Interviewer: Let's begin with the surface the binder covers. The target is a MarR family winged helix-turn-helix transcriptional regulator from Streptomyces, and the covered face is mostly helical, with greasy side chains set among charged and polar ones.
Target sequence: MPPCGNALNDRLRERHGIVTSQLEFLRFLRDHPGSRVADPAAEFASGIGVTSKGTERLEKRAWVIRRTNPSDRRSSLLDLTDDGLQLVEAAEATFTETLAELTAGALGGP
Starting binder, 70 residues: MIERVVRRILEAPGFAGFAKRMAREALRIARESREKARRYLRIYLRAYRDSEYMGEEARELLRELEEALR

Predicted complex (target, then binder):
């Protein structure tokens, strides 16, 4: 009788140290290289400050880096590191597999 | 009801890119089983519930959609 919680997030956290929202953010950066903080903030309808703090956490984990924008020194460009890209691909697989299992009810075991 | 939930997600500003992927997949699953599509959406929305990137308007919508999918 596991609690009715976020089994998907539990699996992602256990295997990759992230949750669904972080995965979606990292996927956004993969799909939009060189984004500025305002770009994902607009994508998720979030404040710049909240988005910047979330980005900082991913940066401390070495999954995201900030680069100086040569065209506008007041903003930074965001990119995934090699580790961040590998994380996204592995976590996407875990996400897809786990979601399929939960949707099908296949967690009953043999 | 799945179509209504999907429409609400696609129209919401706080669910743009990733929401489109979730919505497309839910509709694909619904062609085979509406019950599976409902479970898919409920699980996904619940997993996103604690998002640190969610705006207040998106958070309110999420609660409403979770309720509708019970």
């Amino acid at each position: 009788m596991p609690p009715c919680g976020n089994a998907l997030n539990d699996r992602l956290r256990e295997r990759h140290g992230i949750v669904t929202s972080q995965l979606e953010f990292l996927r956004f950066l993969r799909d939009h290289p060189g984004s500025r903080v305002a770009d994902p903030a607009a994508e998720f309808a979030s404040g710049i400050g909240v988005t910047s703090k979330g980005t900082e956490r991913l940066e401390k984990r070495a999954w995201v880096i900030r680069r100086t924008n040569p065209s506008d020194r007041r903003s930074s460009l965001l990119d995934l590191t090699d580790d961040g890209l590998q994380l996204v691909e592995a976590a996407e697989a875990t996400f897809t597999e786990t979601l399929a299992e939960l949707t099908a009810g296949a967690l009953g075991g043999p | 009801m799945i179509e209504r939930v999907v429409r609400r997600i696609l129209e919401a500003p706080g669910f743009a890119g990733f929401a489109k992927r979730m919505a497309r997949e839910a509709l694909r699953i619904a062609r085979e089983s509406r019950e599976k599509a409902r479970r898919y959406l409920r699980i996904y929305l619940r997993a996103y519930r604690d998002s640190e990137y969610m705006g207040e308007e998106a958070r309110e919508l999420l609660r409403e959609l979770e309720e509708a999918l019970r």
What touches what?

Designer: The target offers a nonpolar strip, Phe95, Leu99, Leu102 and Leu107, and a second patch around Phe25 and Phe44. Glu24, Glu43 and Arg57 add charge. On the binder, helix 3 lies along the strip through Tyr40, Ile43 and Tyr44, while Tyr53, in the loop after it, reaches the second patch. Everything here about structure or binding is computed; none of it has been measured at the bench.

Interviewer: First mutant: Ala47Leu + Glu52Ser. Binder Ala47 rests against target Leu8 and Thr20 and its backbone hydrogen-bonds to Asn9; binder Glu52 forms a salt bridge with target Arg57. If we make both swaps, do we lose affinity?

Designer: No, predicted affinity is kept, and the working design stays as it is. Leu47 keeps Leu8 but loses Thr20 and Asn9, and Ser52 only grazes the target. The pose shifts, and binder Pro13 now meets target Ala45. My inference is that new contacts offset the lost charge pair.

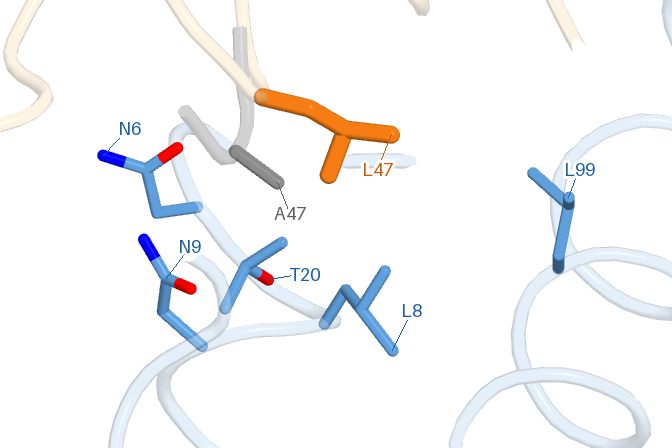
Ala47Leu, with the old side chain in gray, the new one in orange and target residues including Leu8, Asn9 and Thr20 in blue. Only one of the repeated predictions is pictured each time, with dashes for its possible hydrogen bonds; the description keeps to bonds found in a majority of the models.

Interviewer: Next, Arg46Gln + Glu52Ala. Binder Arg46 has only a glancing contact with target Asn6, and Glu52 again holds Arg57. Claim: this mutant and the working design bind about equally. True or false?

Designer: True, about equally, as modelled, so nothing is carried forward. Gln46's side chain hydrogen-bonds to the backbone of target Gly5, while Ala52 gives up the salt bridge. Polar, uncharged Gln seems to suit this spot, which may balance the loss at 52.

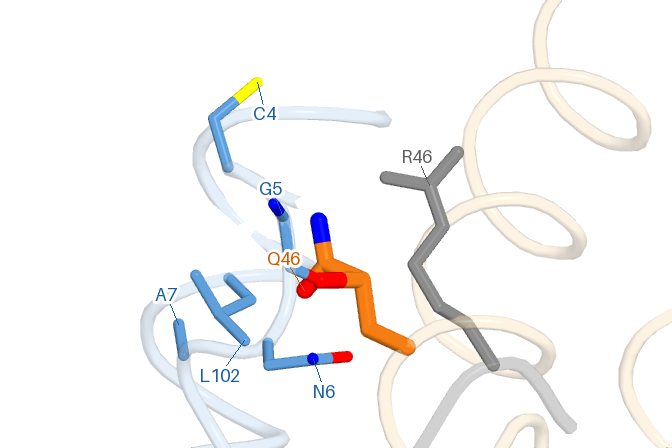
Arg46Gln beside target residues Gly5 and Asn6.

Interviewer: Now Tyr40Arg + Tyr44Trp. Binder Tyr40 lies against target Leu99; Tyr44 hydrogen-bonds to Glu24 and stacks up against Phe95. Does binding to the target drop?

Designer: Yes, it drops in the prediction, and the working design is unchanged. Arg40 still reaches Leu99, but Trp44 holds nothing on the target consistently. The likely cost is Tyr44's lost contacts with Glu24 and Phe95, though the pair doesn't separate the two swaps.

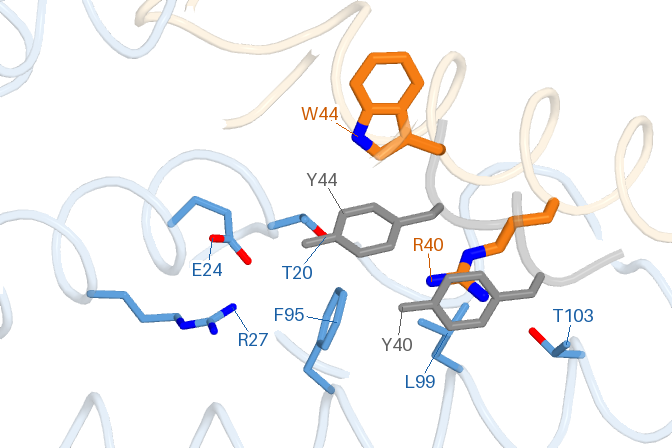
Tyr40Arg and Tyr44Trp near target residues Glu24, Phe95 and Leu99.

Interviewer: Then Phe18Met + Tyr48Trp. Binder Phe18 sits against target Glu24 and Phe44, and Tyr48 against Thr20, Ser21 and Glu24. How does binding shift, if at all?

Designer: It shifts upward, by prediction, and this mutant becomes the working design. Met18 now meets target Leu23, Glu24, Arg27, Glu92 and Phe95, and its backbone hydrogen-bonds to Glu24. Trp48 touches Thr20, Glu24 and Phe95. Elsewhere, binder Met22 gains Leu99 and Ile29 gains Leu107. More nonpolar contact is the probable reason, with credit shared between the swaps.

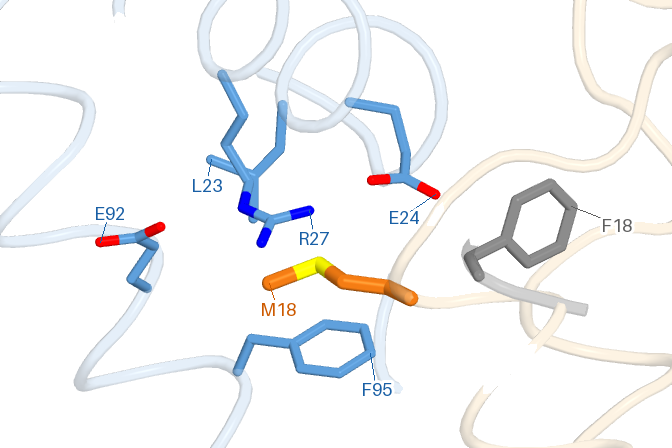
Phe18Met, the old binder laid onto the new pose, with target residues Leu23, Glu24, Arg27, Glu92 and Phe95.

Interviewer: Gly14Gln + Gly55His. Both binder glycines sit in loops, lightly touching target Phe44 and Ala45, with Gly14 also near Glu43. Does binding survive intact?

Designer: No, it weakens by a large margin in the prediction, and the working design stands. His55 pairs backbone to backbone with target Ala45, yet Met22 loses Leu99, and Ile29 and Lys36 lose Leu107. I'd infer that side chains bulkier than glycine fit poorly here, but which swap does more harm is unresolved.

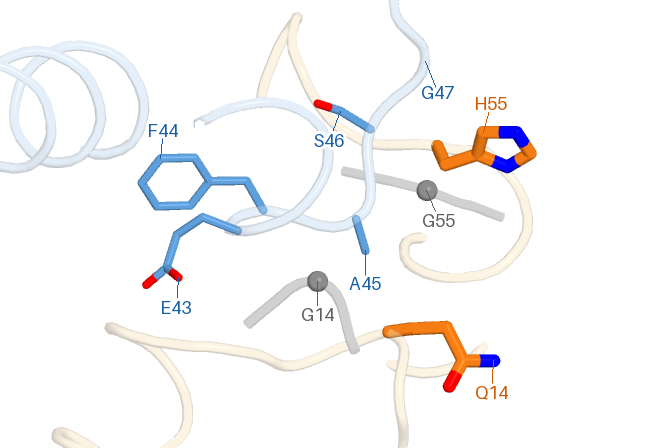
Gly14Gln and Gly55His near target residues Glu43, Phe44 and Ala45.

Interviewer: Met22Ser + Met54Leu. Binder Met22 rests on target Leu99, while Met54 just brushes Phe44. Do we lose affinity?

Designer: Yes, predicted affinity falls, and the working design is kept. Ser22 makes no lasting contact, and Leu54 still only skims Phe44 and Ser46. Ile29 and Lys36 also let go of target Leu107. Serine is short and polar, so it probably can't replace methionine's nonpolar contact.

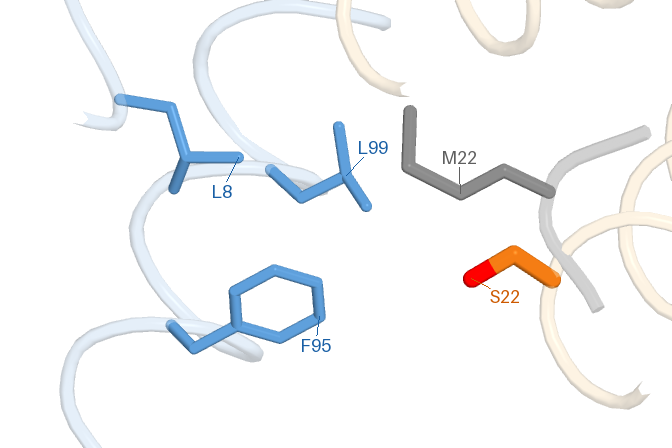
Met22Ser near target residues Phe95 and Leu99.

Interviewer: Ile43Ala + Tyr53Arg. Binder Ile43 sits on target Leu102; Tyr53 touches Ser21, Gln22, Phe25, Phe44 and Gly54. Claim: mutant and working design bind about equally. True or false?

Designer: False; the mutant is predicted to bind far worse, and the working design remains. The model doesn't settle on a trustworthy placement, so there are no new contacts to interpret. Losing nonpolar bulk at 43, or putting charge where an aromatic ring sat at 53, could each contribute.

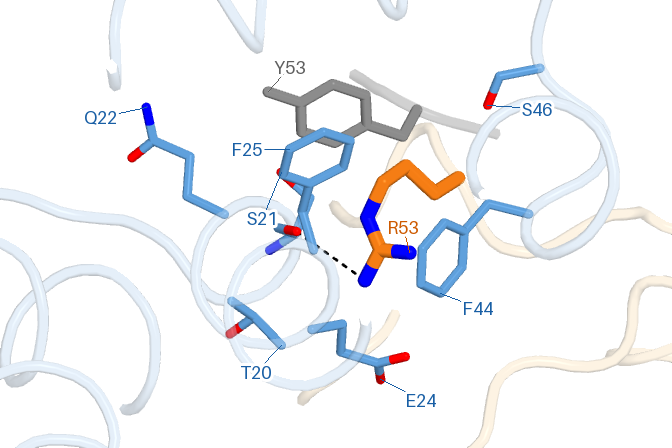
Tyr53Arg near target residues Ser21, Gln22, Phe25 and Phe44.

Interviewer: Ala47Leu comes back, now with Tyr53Pro. In this design Ala47 touches target Leu8, and its backbone hydrogen-bonds to Asn9 and Thr20. Tyr53 keeps the contacts you just heard. Does binding drop?

Designer: Yes, the prediction has it dropping, and the swaps are not carried forward. Leu47 makes only light contacts, Leu8 among them, and loses both backbone bonds. Pro53 meets Ser46 alone. Proline has no aromatic ring to cover Phe25 and Phe44, which probably hurts.

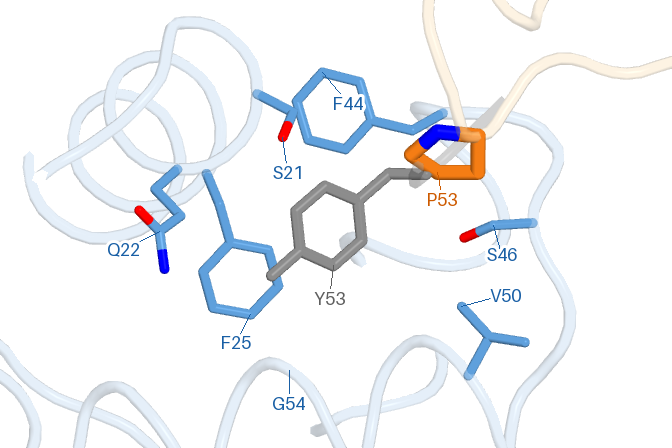
Tyr53Pro near target residues Phe25, Phe44, Ser46 and Gly54.

Interviewer: Ala19Arg + Arg39Leu. Binder Ala19's backbone hydrogen-bonds to target Glu24. Arg39's side chain bonds to the backbone of Ala106, Gly109 and Pro110, and also lies against Ala106. Which way does binding shift?

Designer: Sharply downward, as computed, so the working design holds. Arg19 finds no stable partner. Leu39 touches Thr103 and Ala106, but its side chain can't hydrogen-bond, a plausible part of the loss. Met22 and Ile29 also lose their leucine contacts.

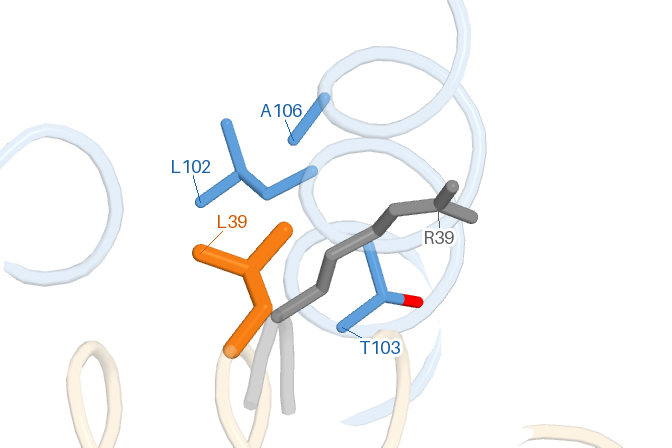
Arg39Leu, the old binder laid onto the new pose, with target residues Leu102, Thr103 and Ala106.

Interviewer: Lys36Arg + Ile43Val. Binder Lys36 lies on target Leu107, and its side chain hydrogen-bonds to that residue's backbone; Ile43 covers Leu102. Does binding survive intact?

Designer: No, it weakens in the prediction, and the working design stays. Arg36 moves to Ala106 and loses the Leu107 bond, while Val43 still covers Leu102. Arg39 loses its bond to Pro110 too. Positive charge alone seems not to be enough at 36, though the smaller Val43 may also matter.

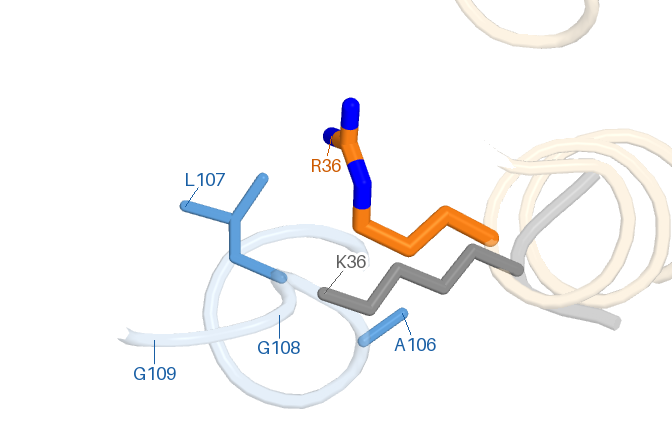
Lys36Arg near target residues Ala106 and Leu107.

Interviewer: Arg39Lys + Ala47Ile. Arg39 has its bonds to the backbone of target Ala106, Gly109 and Pro110; Ala47 has Leu8 plus backbone bonds to Asn9 and Thr20. Do we lose affinity?

Designer: Yes, affinity is expected to fall, and neither swap is kept. Lys39 rests on Leu107 without any of arginine's hydrogen bonds, and Ile47 keeps Leu8 but not the backbone bonds. Those missing polar contacts are the likely reason, shared between both positions.

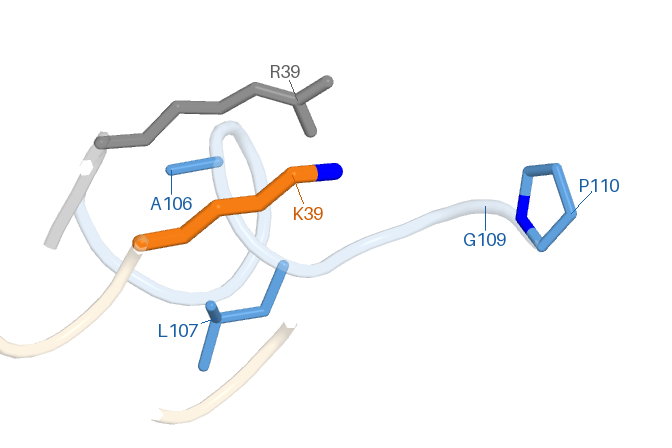
Arg39Lys near target residues Ala106, Leu107, Gly109 and Pro110.

Interviewer: Pro13Glu + Ile29Gln. Binder Pro13 skims target Ala45, and Ile29 sits on Leu107. Claim: the two designs bind about equally. True or false?

Designer: False; the mutant is modelled as far worse, and the working design is unchanged. Glu13 still skims Ala45, but Gln29 has no lasting contact, and Lys36 loses its bond to the Leu107 backbone. Polar glutamine is probably a poor stand-in for isoleucine beside a leucine.

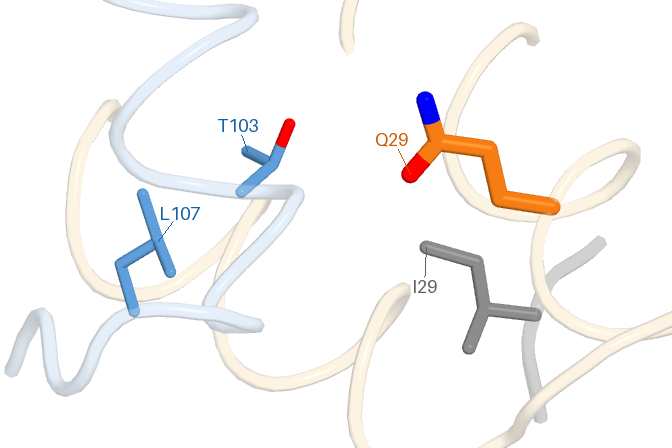
Ile29Gln near target residues Thr103 and Leu107.

Interviewer: Ile43Thr + Tyr53Phe. Ile43 covers target Leu102, and Tyr53 spans Ser21, Gln22, Phe25, Phe44 and Gly54. Does binding drop?

Designer: Yes, it drops in the prediction, and the working design remains. Thr43 touches Leu8 and Leu102. Phe53 keeps most of its neighbors but loses Phe44, while its backbone bonds to Ser46. Ile29 and Lys36 lose Leu107. Threonine's added polarity on a nonpolar strip is a suspect, but this pair can't clear or convict Phe53.

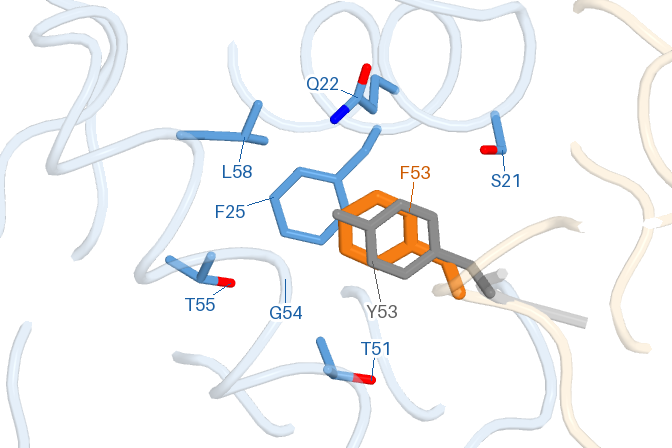
Tyr53Phe near target residues Ser21, Gln22, Phe25 and Gly54.

Interviewer: Ala16Gly + Arg46Asp. Binder Ala16 rests on target Phe44, and Arg46's backbone hydrogen-bonds to Asn9. How does binding shift?

Designer: It shifts upward, by prediction, and this mutant is the new working design. Gly16 only skims Glu24, Glu43 and Phe44. Asp46's backbone now bonds to Asn6, Pro13 gains Ala45, and Gly17's backbone gains Glu24. The smaller glycine may leave room for those neighbors, but the contacts explain the gain only partly.

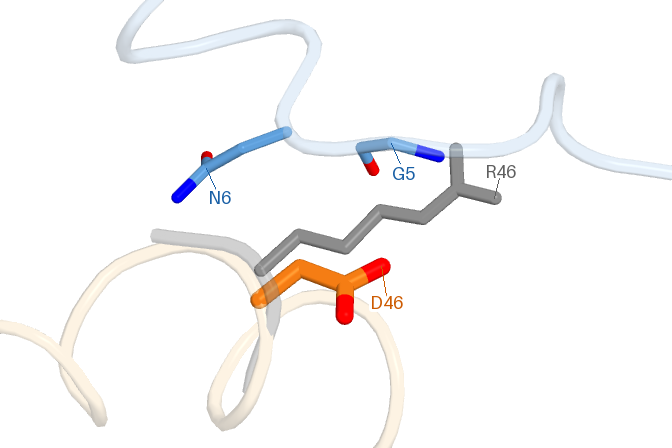
Arg46Asp near target residues Gly5 and Asn6.

Interviewer: Ala19Gly + Glu52Arg. Ala19's backbone bonds to target Glu24, and Glu52 has its salt bridge with Arg57. Does binding survive intact?

Designer: No, it weakens, as modelled, and the working design stands. Gly19 keeps its backbone bond. Arg52's backbone bonds to Ser21, but its side chain now sits near Arg57, positive beside positive. That repulsion is the likeliest cost. Tyr53 also loses Phe44.

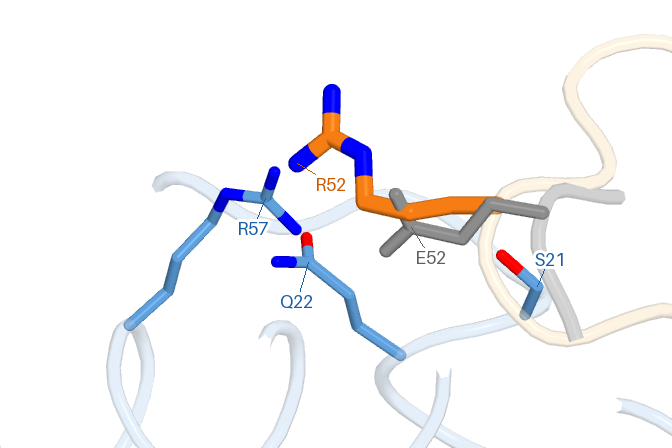
Glu52Arg near target residues Ser21, Gln22 and Arg57.

Interviewer: Tyr44Phe + Tyr53Phe. In this design Tyr44 has no lasting target contact, while Tyr53 covers Ser21, Gln22, Phe25, Phe44 and Gly54. Do we lose affinity?

Designer: No, we gain it, according to the prediction, and this mutant becomes the working design. Phe44 still has no lasting contact. Phe53 keeps every neighbor Tyr53 had and adds Thr51, and Glu52's backbone picks up Ser21. The ring at 53 apparently matters more than its hydroxyl.

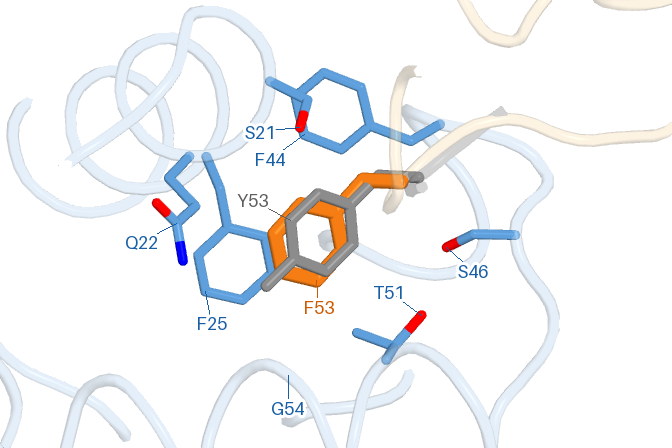
Tyr53Phe near target residues Phe25, Phe44, Thr51 and Gly54.

Interviewer: Where does that leave the sequence?

Designer: That last mutant is the best overall, predicted to bind far better than the start. It carries Ala16Gly, Phe18Met, Tyr44Phe, Arg46Asp, Tyr48Trp and Tyr53Phe.
Final binder: MIERVVRRILEAPGFGGMAKRMAREALRIARESREKARRYLRIFLDAWRDSEFMGEEARELLRELEEALR

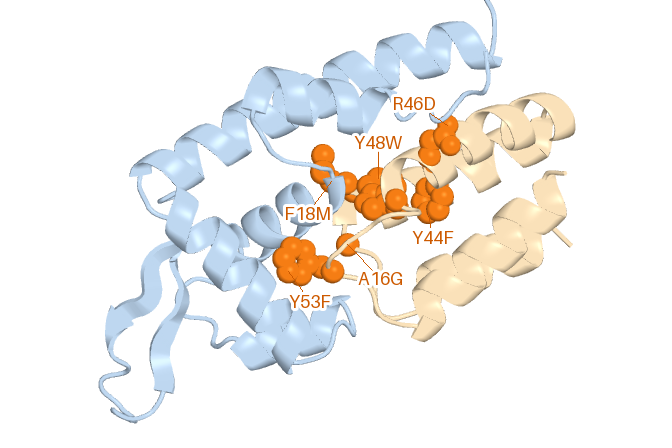
The whole final complex, target in pale blue and binder in pale orange, with the side chains that differ from the start as orange spheres.

Interviewer: So what does this target want from a binder?

Designer: Every mutant pairs two swaps, so these are leanings. The predictions favor nonpolar side chains along the leucine strip: Met22 toward Leu99, Ile43 toward Leu102, Ile29 toward Leu107. Ser22 and Gln29 appear in weaker mutants, as do Ala, Val and Thr at 43. Met18 and Trp48 arrive together in a stronger one, both reaching Phe95.

Position 53 wants an aromatic ring over Phe25 and Phe44. Phe appears in one weaker and one stronger mutant, while Arg and Pro appear only in weaker ones. At the far end of the strip, Lys36 and Arg39 do best left alone: even swapping one for the other's residue type accompanies a loss of hydrogen bonds and of predicted affinity.

Interviewer: And what should be avoided?

Designer: Positive charge at 52, facing Arg57. Glu fits there, though Ser and Ala cost nothing overall in the starting design, so the salt bridge looks helpful rather than essential. Bulk at Gly14 and Gly55 is a risk, as is Arg at 19. Larger residues at 47 bring no predicted gain: Leu is neutral once and in a weaker mutant once, and Ile is in a weaker one. Position 46 is more forgiving, with Gln neutral and Asp part of a stronger pair.